The target is a DUF86 domain-containing protein from Anaeromyxobacter sp.: MVSPMSARDDRVRLKHMLDASRVVEAFAAGRTREDLDRDLQLTFALARAVEIVAEAAKDVSEERRMHHPGVPWRAIAATHHRLVHDPLALDLDRLWHIVSVDVPVLIPHLRDALGETP

The starting design is a 90-residue minibinder: MTLREMLKLIRRALDPDLTAREIVDKVLKIIDDYIKDNPEDKEILDTYKDGLRNYVEPAEKNYPEPRAKKYVREYIEQFVDFKEEELERQ

Predicted structure:
């Protein structure tokens, strides 16, 4: 039986998102869009870390997501299984947008949602 | 101004002739005008405004204008869609 979508379950999912988002941030530190063209190991690491963020985001209830519209939920949920499953169809521009814009934007919103604001 | 009116104004600000930055500036002003009439929403909307500012800056730097605009429009459209959906559930 699928666990009920409770406020406690959402908090766990939000924390998973935040933790994975910080991994993306660490992998991307000091990098550029052009690095994805030349560094396949980096590209796969970022794609996988972004997938972890997206997986956690899917389990956050719709009600919770609507209360945090500053998190780019749709951009995060946008599939990039093509990136992982078929590297020849890799959308590096989209991956880099998620890494360089969506993830940095979502971090403070998740901290706020978790009550961890500075 | 009502929430429904604010959301309609925001959708109109998604003008294809404007740059990503111009769209964001219009949306920020619309939200500020809404807050004047609805101060109870200020905390949440100020958080969104900060996200919007942080969204447009790297988009402008990393991408040609049509792509920057596309990403900025997607971010704003999510907000409007969520708020409209929330209104429908009340």
């Amino acid at each position: 039986m699928v666990s009920p979508m409770s406020a406690r379950d959402d908090r766990v999912r939000l924390k998973h998102m935040l933790d994975a988002s910080r991994v993306v941030e660490a992998f991307a530190a000091g990098r550029t869009r052009e690095d994805l063209d030349r560094d396949l190991q980096l590209t796969f690491a970022l794609a996988r870390a972004v997938e972890i963020v997206a997986e956690a985001a899917k389990d956050v209830s719709e009600e919770r997501r609507m209360h945090h519209p500053g998190v780019p939920w749709r951009a995060i949920a946008a599939t990039h299984h093509r990136l992982v499953h078929d590297p020849l169809a890799l959308d590096l521009d989209r991956l880099w947008h998620i890494v360089s814009v969506d993830v940095p934007v979502l971090i403070p919103h998740l901290r706020d949602a978790l009550g961890e604001t500075p | 101004m009502t929430l429904r009116e604010m959301l309609k104004l925001i959708r109109r600000a998604l003008d294809p002739d404007l740059t990503a930055r111009e769209i964001v500036d219009k949306v920020l002003k619309i939200i500020d005008d809404y807050i004047k009439d609805n101060p109870e929403d200020k905390e949440i909307l100020d958080t969104y405004k900060d996200g919007l500012r942080n969204y447009v800056e790297p988009a402008e730097k990393n991408y040609p204008e049509p792509r920057a605009k596309k990403y900025v429009r997607e971010y704003i459209e999510q907000f409007v869609d969520f708020k409209e959906e929330e209104l429908e559930r009340q």

The site spans two stretches of the target. One runs from Glu62 to Arg74, with helical residues flanking a loop at Pro69 to Pro72, and mainly meets the binder's helix 4. The other is a helical surface from Asp93 to His109, which meets the binder's helix 3, the following loop and the start of helix 4. All structures and effects here come from comparing predicted complexes, and none is measured. Each step mutates the best design so far, called the reference.

## Step 1: p.Tyr55Phe

The mutation p.Tyr55Phe, in helix 3, is predicted to weaken binding. In the reference, Tyr55 lies against target Val101 and Val105 and hydrogen-bonds to target His97 and Asp102. Phenylalanine keeps the ring but lacks the hydroxyl, which suggests that those polar links matter. The variant has no reliable pose to confirm this.

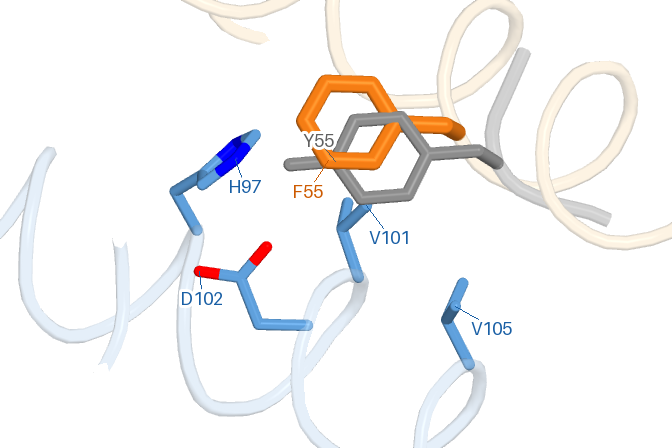
Binder mutation p.Tyr55Phe, with the old side chain gray, the new one orange, and target His97, Val101, Asp102 and Val105 blue. Dashes in these pictures mark polar contacts in a single prediction; the text counts only contacts that most of the models share.

## Step 2: p.Phe79Gln and p.Phe82Pro

Combining p.Phe79Gln and p.Phe82Pro in helix 4 lowers computed binding. Binder Phe79 covers target Pro69, while Phe82 rests on target Met66 and Trp73. The new residues cannot be placed with confidence. Lost aromatic packing and a helix disturbed by proline are both plausible causes.

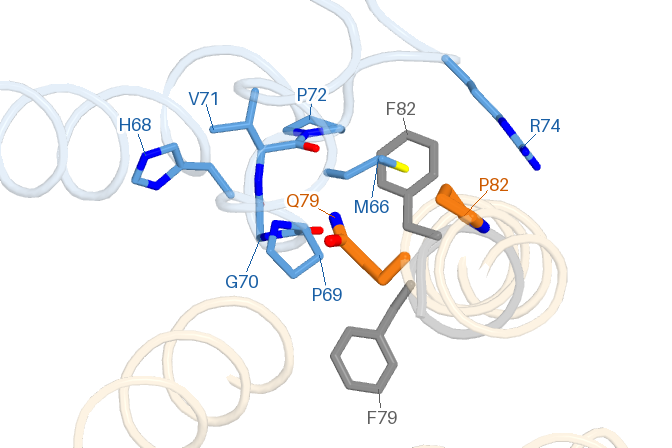
The p.Phe79Gln and p.Phe82Pro variant laid onto the earlier pose, near target Met66, Pro69 and Pro72.

## Step 3: p.Ala59Ile and p.Tyr71Phe

With p.Ala59Ile in helix 3 and p.Tyr71Phe in helix 4, the ranking is essentially unchanged, and neither is kept. Binder Ala59 only grazes target Val101, whereas isoleucine packs against both Val101 and His97. Binder Phe71 retains the tyrosine's contact with target His97 but gives up Arg94. Binder Tyr55 also loses its hydrogen bonds and its packing on target His97, so gains and losses may cancel.

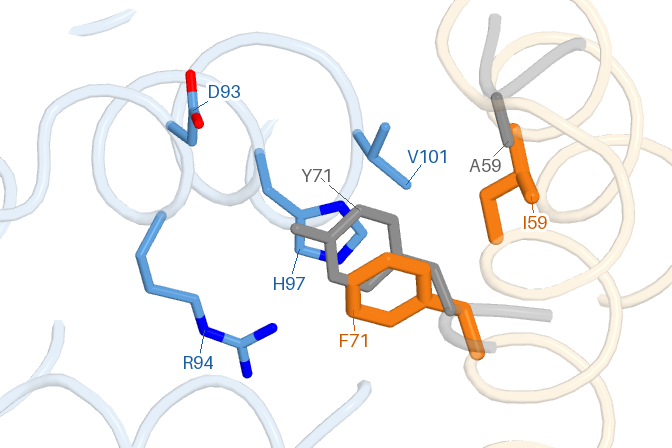
Binder p.Ala59Ile and p.Tyr71Phe beside target Asp93, Arg94, His97 and Val101.

## Step 4: p.Tyr48Ser and p.Tyr63His

The pair p.Tyr48Ser and p.Tyr63His ranks far lower. Binder Tyr48, in helix 3, leans on target Pro69. Binder Tyr63, in the loop, packs against target His97 and hydrogen-bonds to its backbone. Shrinking both side chains could loosen separate parts of the interface, but the modelled complex is uncertain and neither mutation is isolated.

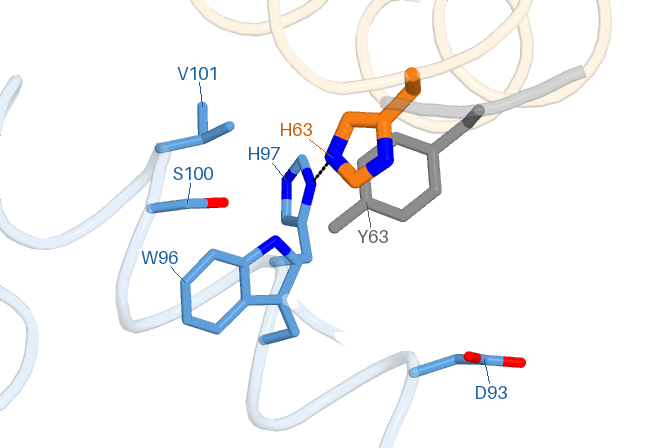
Binder p.Tyr63His with target Asp93, Trp96, His97, Ser100 and Val101.

## Step 5: p.Gln78Val

Computed binding drops sharply with p.Gln78Val. From helix 4, Gln78 hydrogen-bonds to the backbone of target Pro69, Val71, Trp73 and Arg74. Its amide can both donate and accept, which suits exposed peptide groups around a loop. Valine is shorter and nonpolar, and its inability to make these bonds probably explains why no convincing pose emerges.

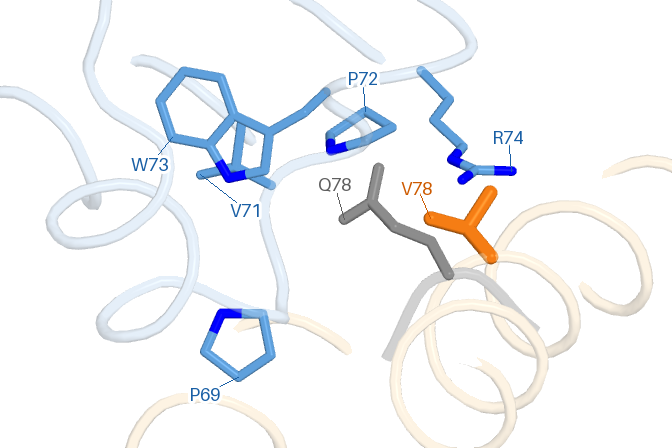
Binder p.Gln78Val among target Pro69, Val71, Pro72, Trp73 and Arg74.

## Step 6: p.Phe82Arg

The calculation strongly disfavors p.Phe82Arg. The original ring gives target Met66 and Trp73 a flat, nonpolar partner, and arginine substitutes a flexible, charged chain whose position remains unresolved. Together with step 2, this suggests that the patch prefers a hydrophobic cover.

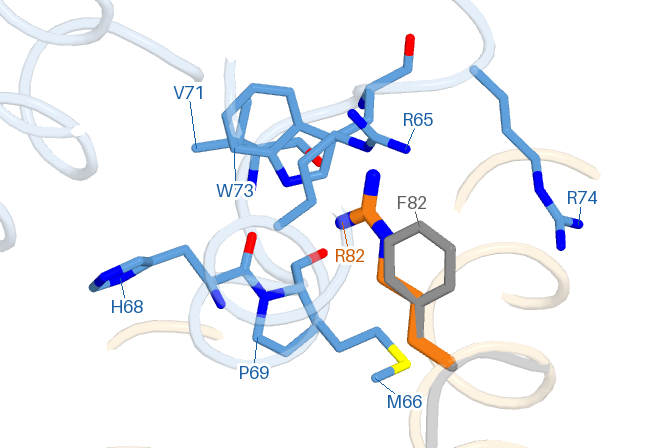
The p.Phe82Arg variant laid onto the earlier pose, near target Arg65, Met66, Trp73 and Arg74.

## Step 7: p.Tyr75Trp

Introducing p.Tyr75Trp in helix 4 is predicted to weaken binding greatly. Tyr75 touches target Gly70, Pro72 and Val105, bridging both stretches of the site, and hydrogen-bonds to the Gly70 backbone. Tryptophan is bulkier and holds its donor elsewhere, so it may fit neither the space nor the bond. Its own contacts cannot be established.

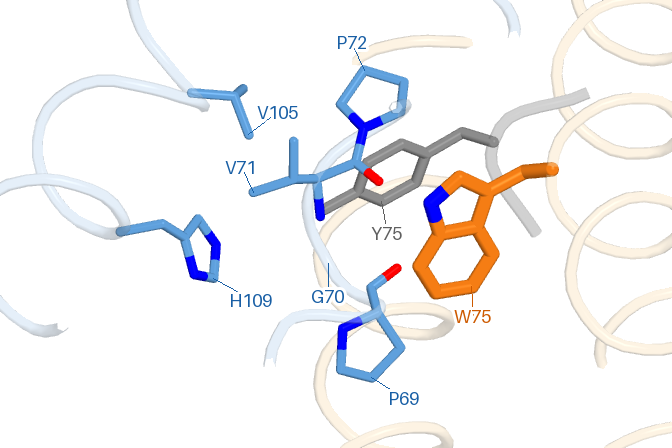
Binder p.Tyr75Trp facing target Gly70, Pro72, Val105 and His109.

## Step 8: p.Gly51Phe

The helix 3 mutation p.Gly51Phe ranks lower. Gly51 makes only marginal contact with target Val105 and His109. A phenyl ring adds considerable bulk and may need more room than this gap offers, although the prediction is too uncertain to show a clash.

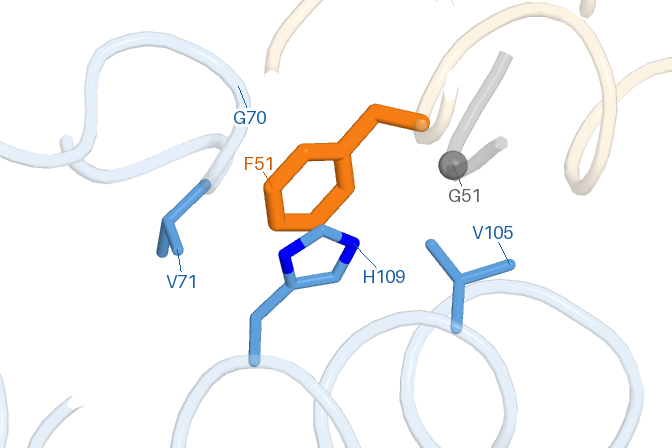
Binder p.Gly51Phe near target Gly70, Val71, Val105 and His109.

## Step 9: p.Asn54Pro and p.Glu74His

Together, p.Asn54Pro and p.Glu74His send computed binding far down. Binder Asn54 just brushes target Val105, and binder Glu74, in helix 4, forms a salt bridge with target Arg94. Proline may distort helix 3, and histidine removes the bridge's negative charge. The variant gives no dependable pose, and the two effects cannot be separated.

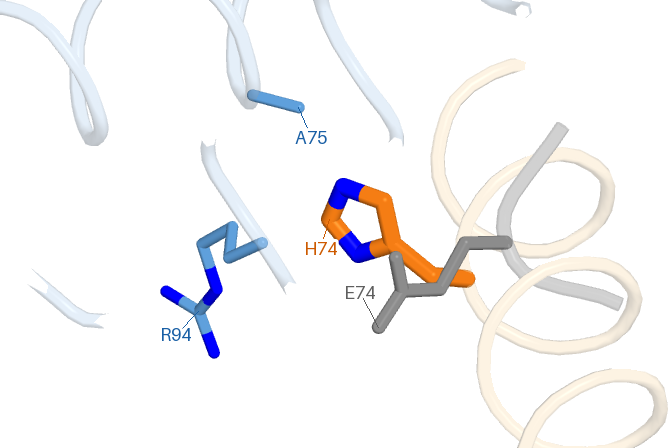
Binder p.Glu74His with target Ala75 and Arg94.

## Step 10: p.Tyr71Ala and p.Tyr75Asp

The combination of p.Tyr71Ala and p.Tyr75Asp is heavily disfavored. It removes the binder ring lying on target Arg94 and His97, along with the ring spanning target Gly70, Pro72 and Val105. The new contacts are unknown, but lost packing and a short carboxylate facing a largely nonpolar surface are likely costs.

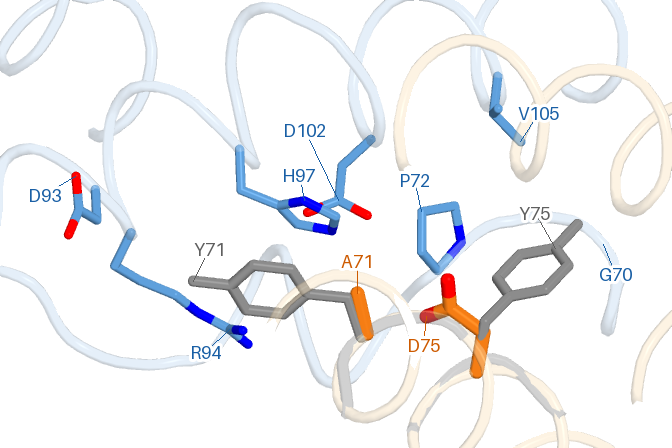
The p.Tyr71Ala and p.Tyr75Asp variant laid onto the earlier pose, with target Gly70, Pro72, Arg94 and His97.

## Step 11: p.Asn54Glu

On its own, p.Asn54Glu is predicted to weaken binding. Asn54 has only a glancing contact with target Val105, and the variant is not reliably docked, so the contacts do not explain the result. A negative charge may be unwelcome beside this nonpolar part of the target.

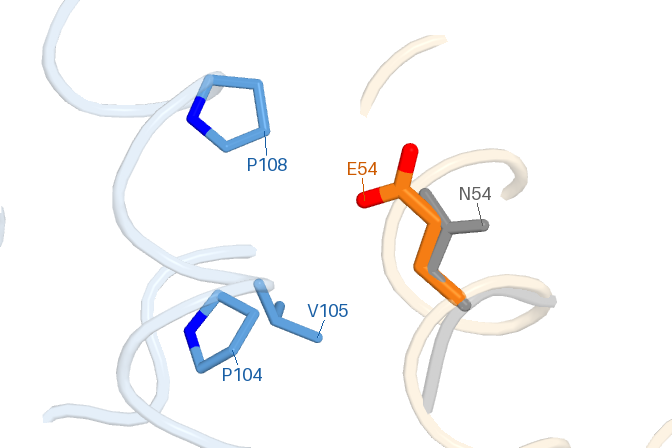
The p.Asn54Glu variant laid onto the earlier pose, beside target Pro104, Val105 and Pro108.

## Step 12: p.Tyr55Phe and p.Asp81Glu

Pairing p.Tyr55Phe with p.Asp81Glu ranks far lower. The hydroxyl that bonds to target His97 and Asp102 is again removed, and binder Asp81, which forms a salt bridge from helix 4 to target Arg74, grows by a methylene. The fall exceeds that in step 1, suggesting that the longer acid adds a cost despite keeping its charge. No trustworthy structure shows how.

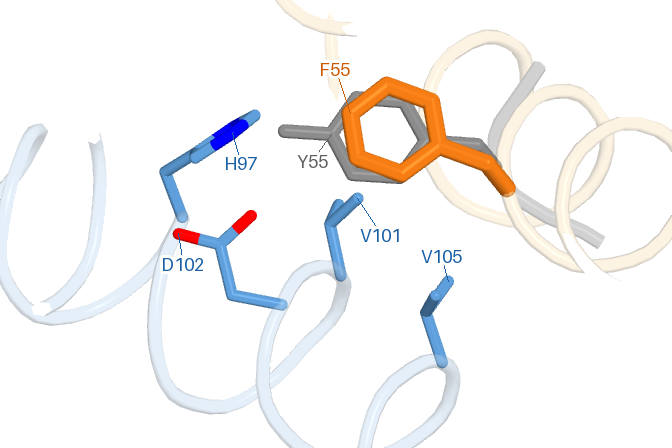
Binder p.Tyr55Phe against target His97, Val101, Asp102 and Val105.

## Step 13: p.Tyr63His and p.Glu74Ala

The mutations p.Tyr63His and p.Glu74Ala are predicted to strengthen binding greatly, and both enter the reference. Binder His63 still packs against target His97, and a hydrogen bond to that residue's side chain replaces the tyrosine's bond to its backbone. Binder Ala74 has no lasting target contact, so the salt bridge to target Arg94 disappears. However, binder Lys70 also no longer sits close to that arginine.

A better fit in the loop or reduced repulsion between positive charges could account for the gain, and neither mutation can take sole credit. In hindsight, suspicion in steps 4 and 9 shifts toward p.Tyr48Ser and p.Asn54Pro.

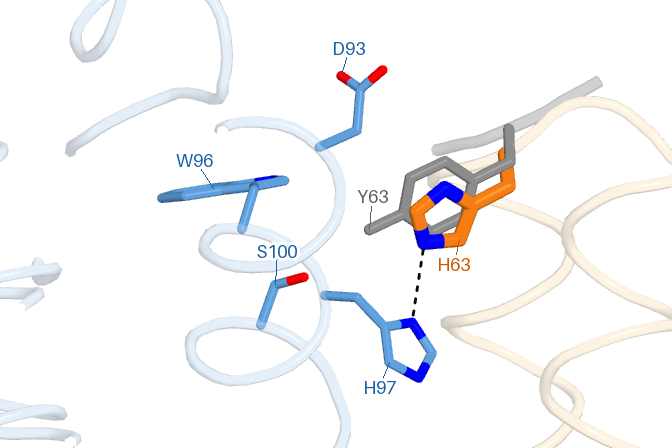
Binder p.Tyr63His alongside target Asp93, Trp96, His97 and Ser100.

## Step 14: p.Pro58Ser and p.Arg67Lys

Computed binding falls steeply with p.Pro58Ser in helix 3 and p.Arg67Lys in helix 4. Serine keeps the contact with target Val101, and lysine keeps the salt bridge to target Asp93. Elsewhere, binder Asn62 loses a hydrogen bond to target Ser100, binder Tyr71 leaves target Arg94, and binder Glu85 gains a salt bridge to target Arg74. These shifts do not readily explain so large a drop. Serine may offer too little nonpolar surface, or lysine may pair less well than arginine.

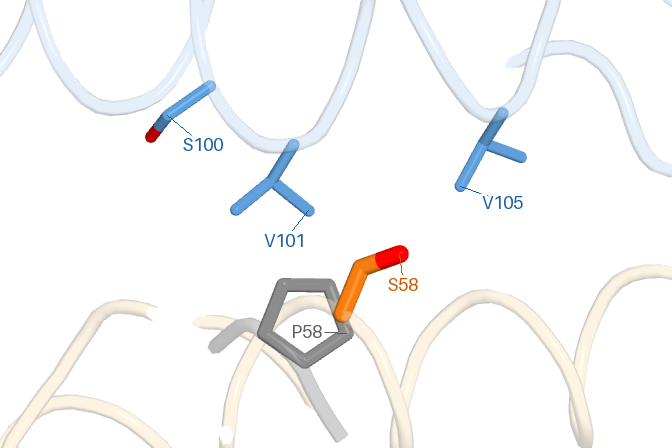
Binder p.Pro58Ser near target Ser100, Val101 and Val105.

## Step 15: p.Tyr71Phe and p.Glu85Arg

The variant carrying p.Tyr71Phe and p.Glu85Arg is strongly disfavored. Binder Tyr71 lies on target Arg94 and His97, while Glu85, in helix 4, touches target Met66 near the similarly charged Glu62. Reversing that charge looks attractive, yet no credible complex results. Since p.Tyr71Phe belongs to the neutral pair in step 3, the arginine is the likelier cause, though the backgrounds differ.

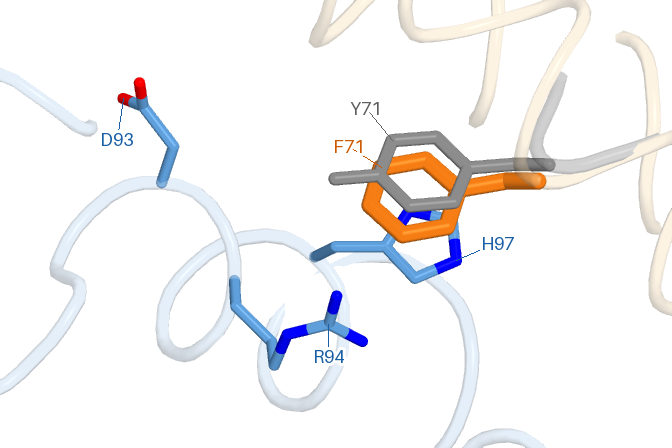
Binder p.Tyr71Phe with target Asp93, Arg94 and His97.

## Step 16: p.Pro58Leu

With p.Pro58Leu, computed binding goes up, and the mutation is carried forward. Leucine maintains the packing on target Val101, while binder Asn54 settles against target Val105 and binder Asn62 trades its hydrogen bond to target Ser100 for packing. A larger hydrophobic residue that favors helices plausibly seats helix 3 better. Binder Tyr71 again leaves target Arg94, so the contacts lost in step 14 appear dispensable.

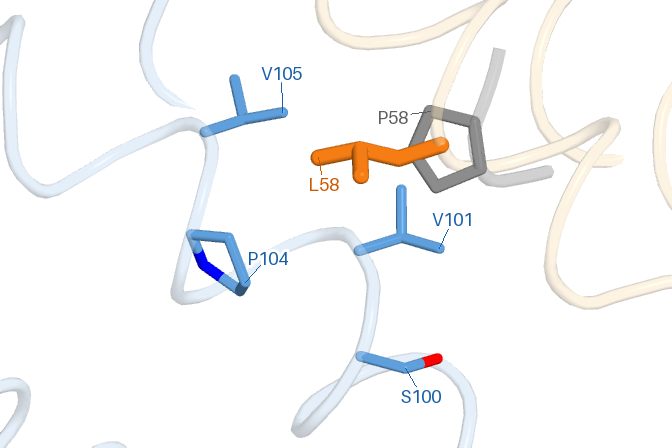
Binder p.Pro58Leu facing target Ser100, Val101, Pro104 and Val105.

## Step 17: p.Thr47Tyr

The helix 3 mutation p.Thr47Tyr ranks below the reference. Thr47 scarcely reaches target His109, whereas tyrosine packs against target His109 and Asp112 and hydrogen-bonds to the Pro108 backbone. The added contacts leave the decline unexplained. Fixing a large side chain at this polar rim may cost more than it returns.

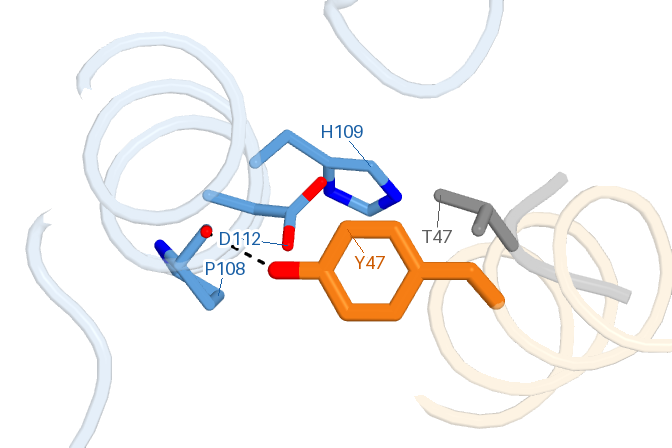
Binder p.Thr47Tyr beside target Pro108, His109 and Asp112.

## Step 18: p.Tyr48Val and p.Asp81Tyr

Combining p.Tyr48Val with p.Asp81Tyr is predicted to weaken binding substantially. Valine still touches target Pro69, and the new tyrosine rests on target Arg74 but cannot preserve the salt bridge. Binder Gln78 loses its bond to the target Pro69 backbone and its packing on Trp73, and binder Tyr55 leaves target Pro72. Either mutation, or both, may loosen the hold on the target loop.

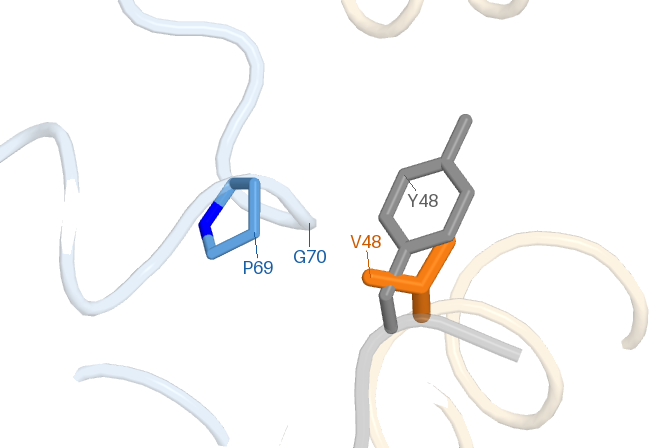
Binder p.Tyr48Val next to target Pro69 and Gly70.

## Step 19: p.Gly51Ser and p.Asn54Lys

The pair p.Gly51Ser and p.Asn54Lys is favored by the calculation and joins the reference. Serine hydrogen-bonds to target His109, which glycine hardly reaches. Lysine keeps the asparagine's packing on target Val105, extends it to Pro104 and hydrogen-bonds to the Pro104 backbone.

Serine may fit where phenylalanine is too large, and lysine offers a nonpolar stem ending in a donor, which neither glutamate nor proline supplies. The individual contributions remain unknown.

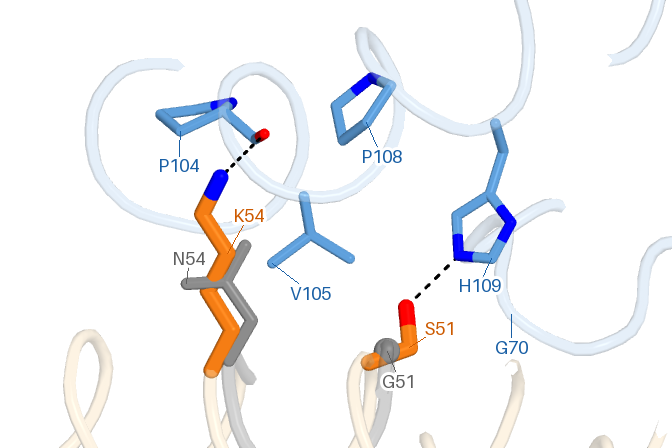
Binder p.Gly51Ser and p.Asn54Lys with target Pro104, Val105, Pro108 and His109.

## The resulting design

The best design overall comes from step 19 and ranks far above the start: MTLREMLKLIRRALDPDLTAREIVDKVLKIIDDYIKDNPEDKEILDTYKDSLRKYVELAEKNHPEPRAKKYVRAYIEQFVDFKEEELERQ

It carries p.Gly51Ser, p.Asn54Lys, p.Pro58Leu, p.Tyr63His and p.Glu74Ala, and its interface is predicted with confidence.

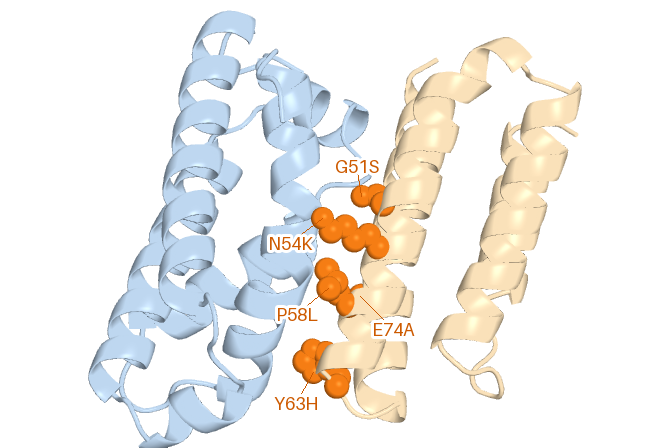
The whole final complex, with the target pale blue, the binder pale orange and side chains that differ from the start as orange spheres.

## What the target wants

Around the target loop, the predictions favor keeping the starting chemistry. Single mutations support an amide at binder position 78 for the exposed backbone, tyrosine at 75 against target Gly70 and Pro72, and phenylalanine at 82 over target Met66 and Trp73. Paired mutations give less direct support to aromatic rings at binder positions 48 and 79 beside target Pro69, and to a short acid at 81 facing target Arg74.

Along the target's helical surface, they favor binder Tyr55 with its hydroxyl directed at target His97 and Asp102, and a hydrophobic leucine at 58 over target Val101 and Pro104. A small polar serine at binder position 51 with a long donor such as lysine at 54 is favored as a pair, as is histidine at 63 with alanine at 74. The best-ranked design also retains binder Arg67 opposite target Asp93 and binder Tyr71 on target His97.

The calculations argue against large rings at binder positions 47 and 51, tryptophan at 75, glutamate at 54 and arginine at 82, and less directly against new prolines within the helices. Extra contacts or apparently complementary charges do not reliably raise computed binding here, so the safest changes are likely to be those that leave the hydrogen bonds of binder Tyr55, Tyr75 and Gln78 intact.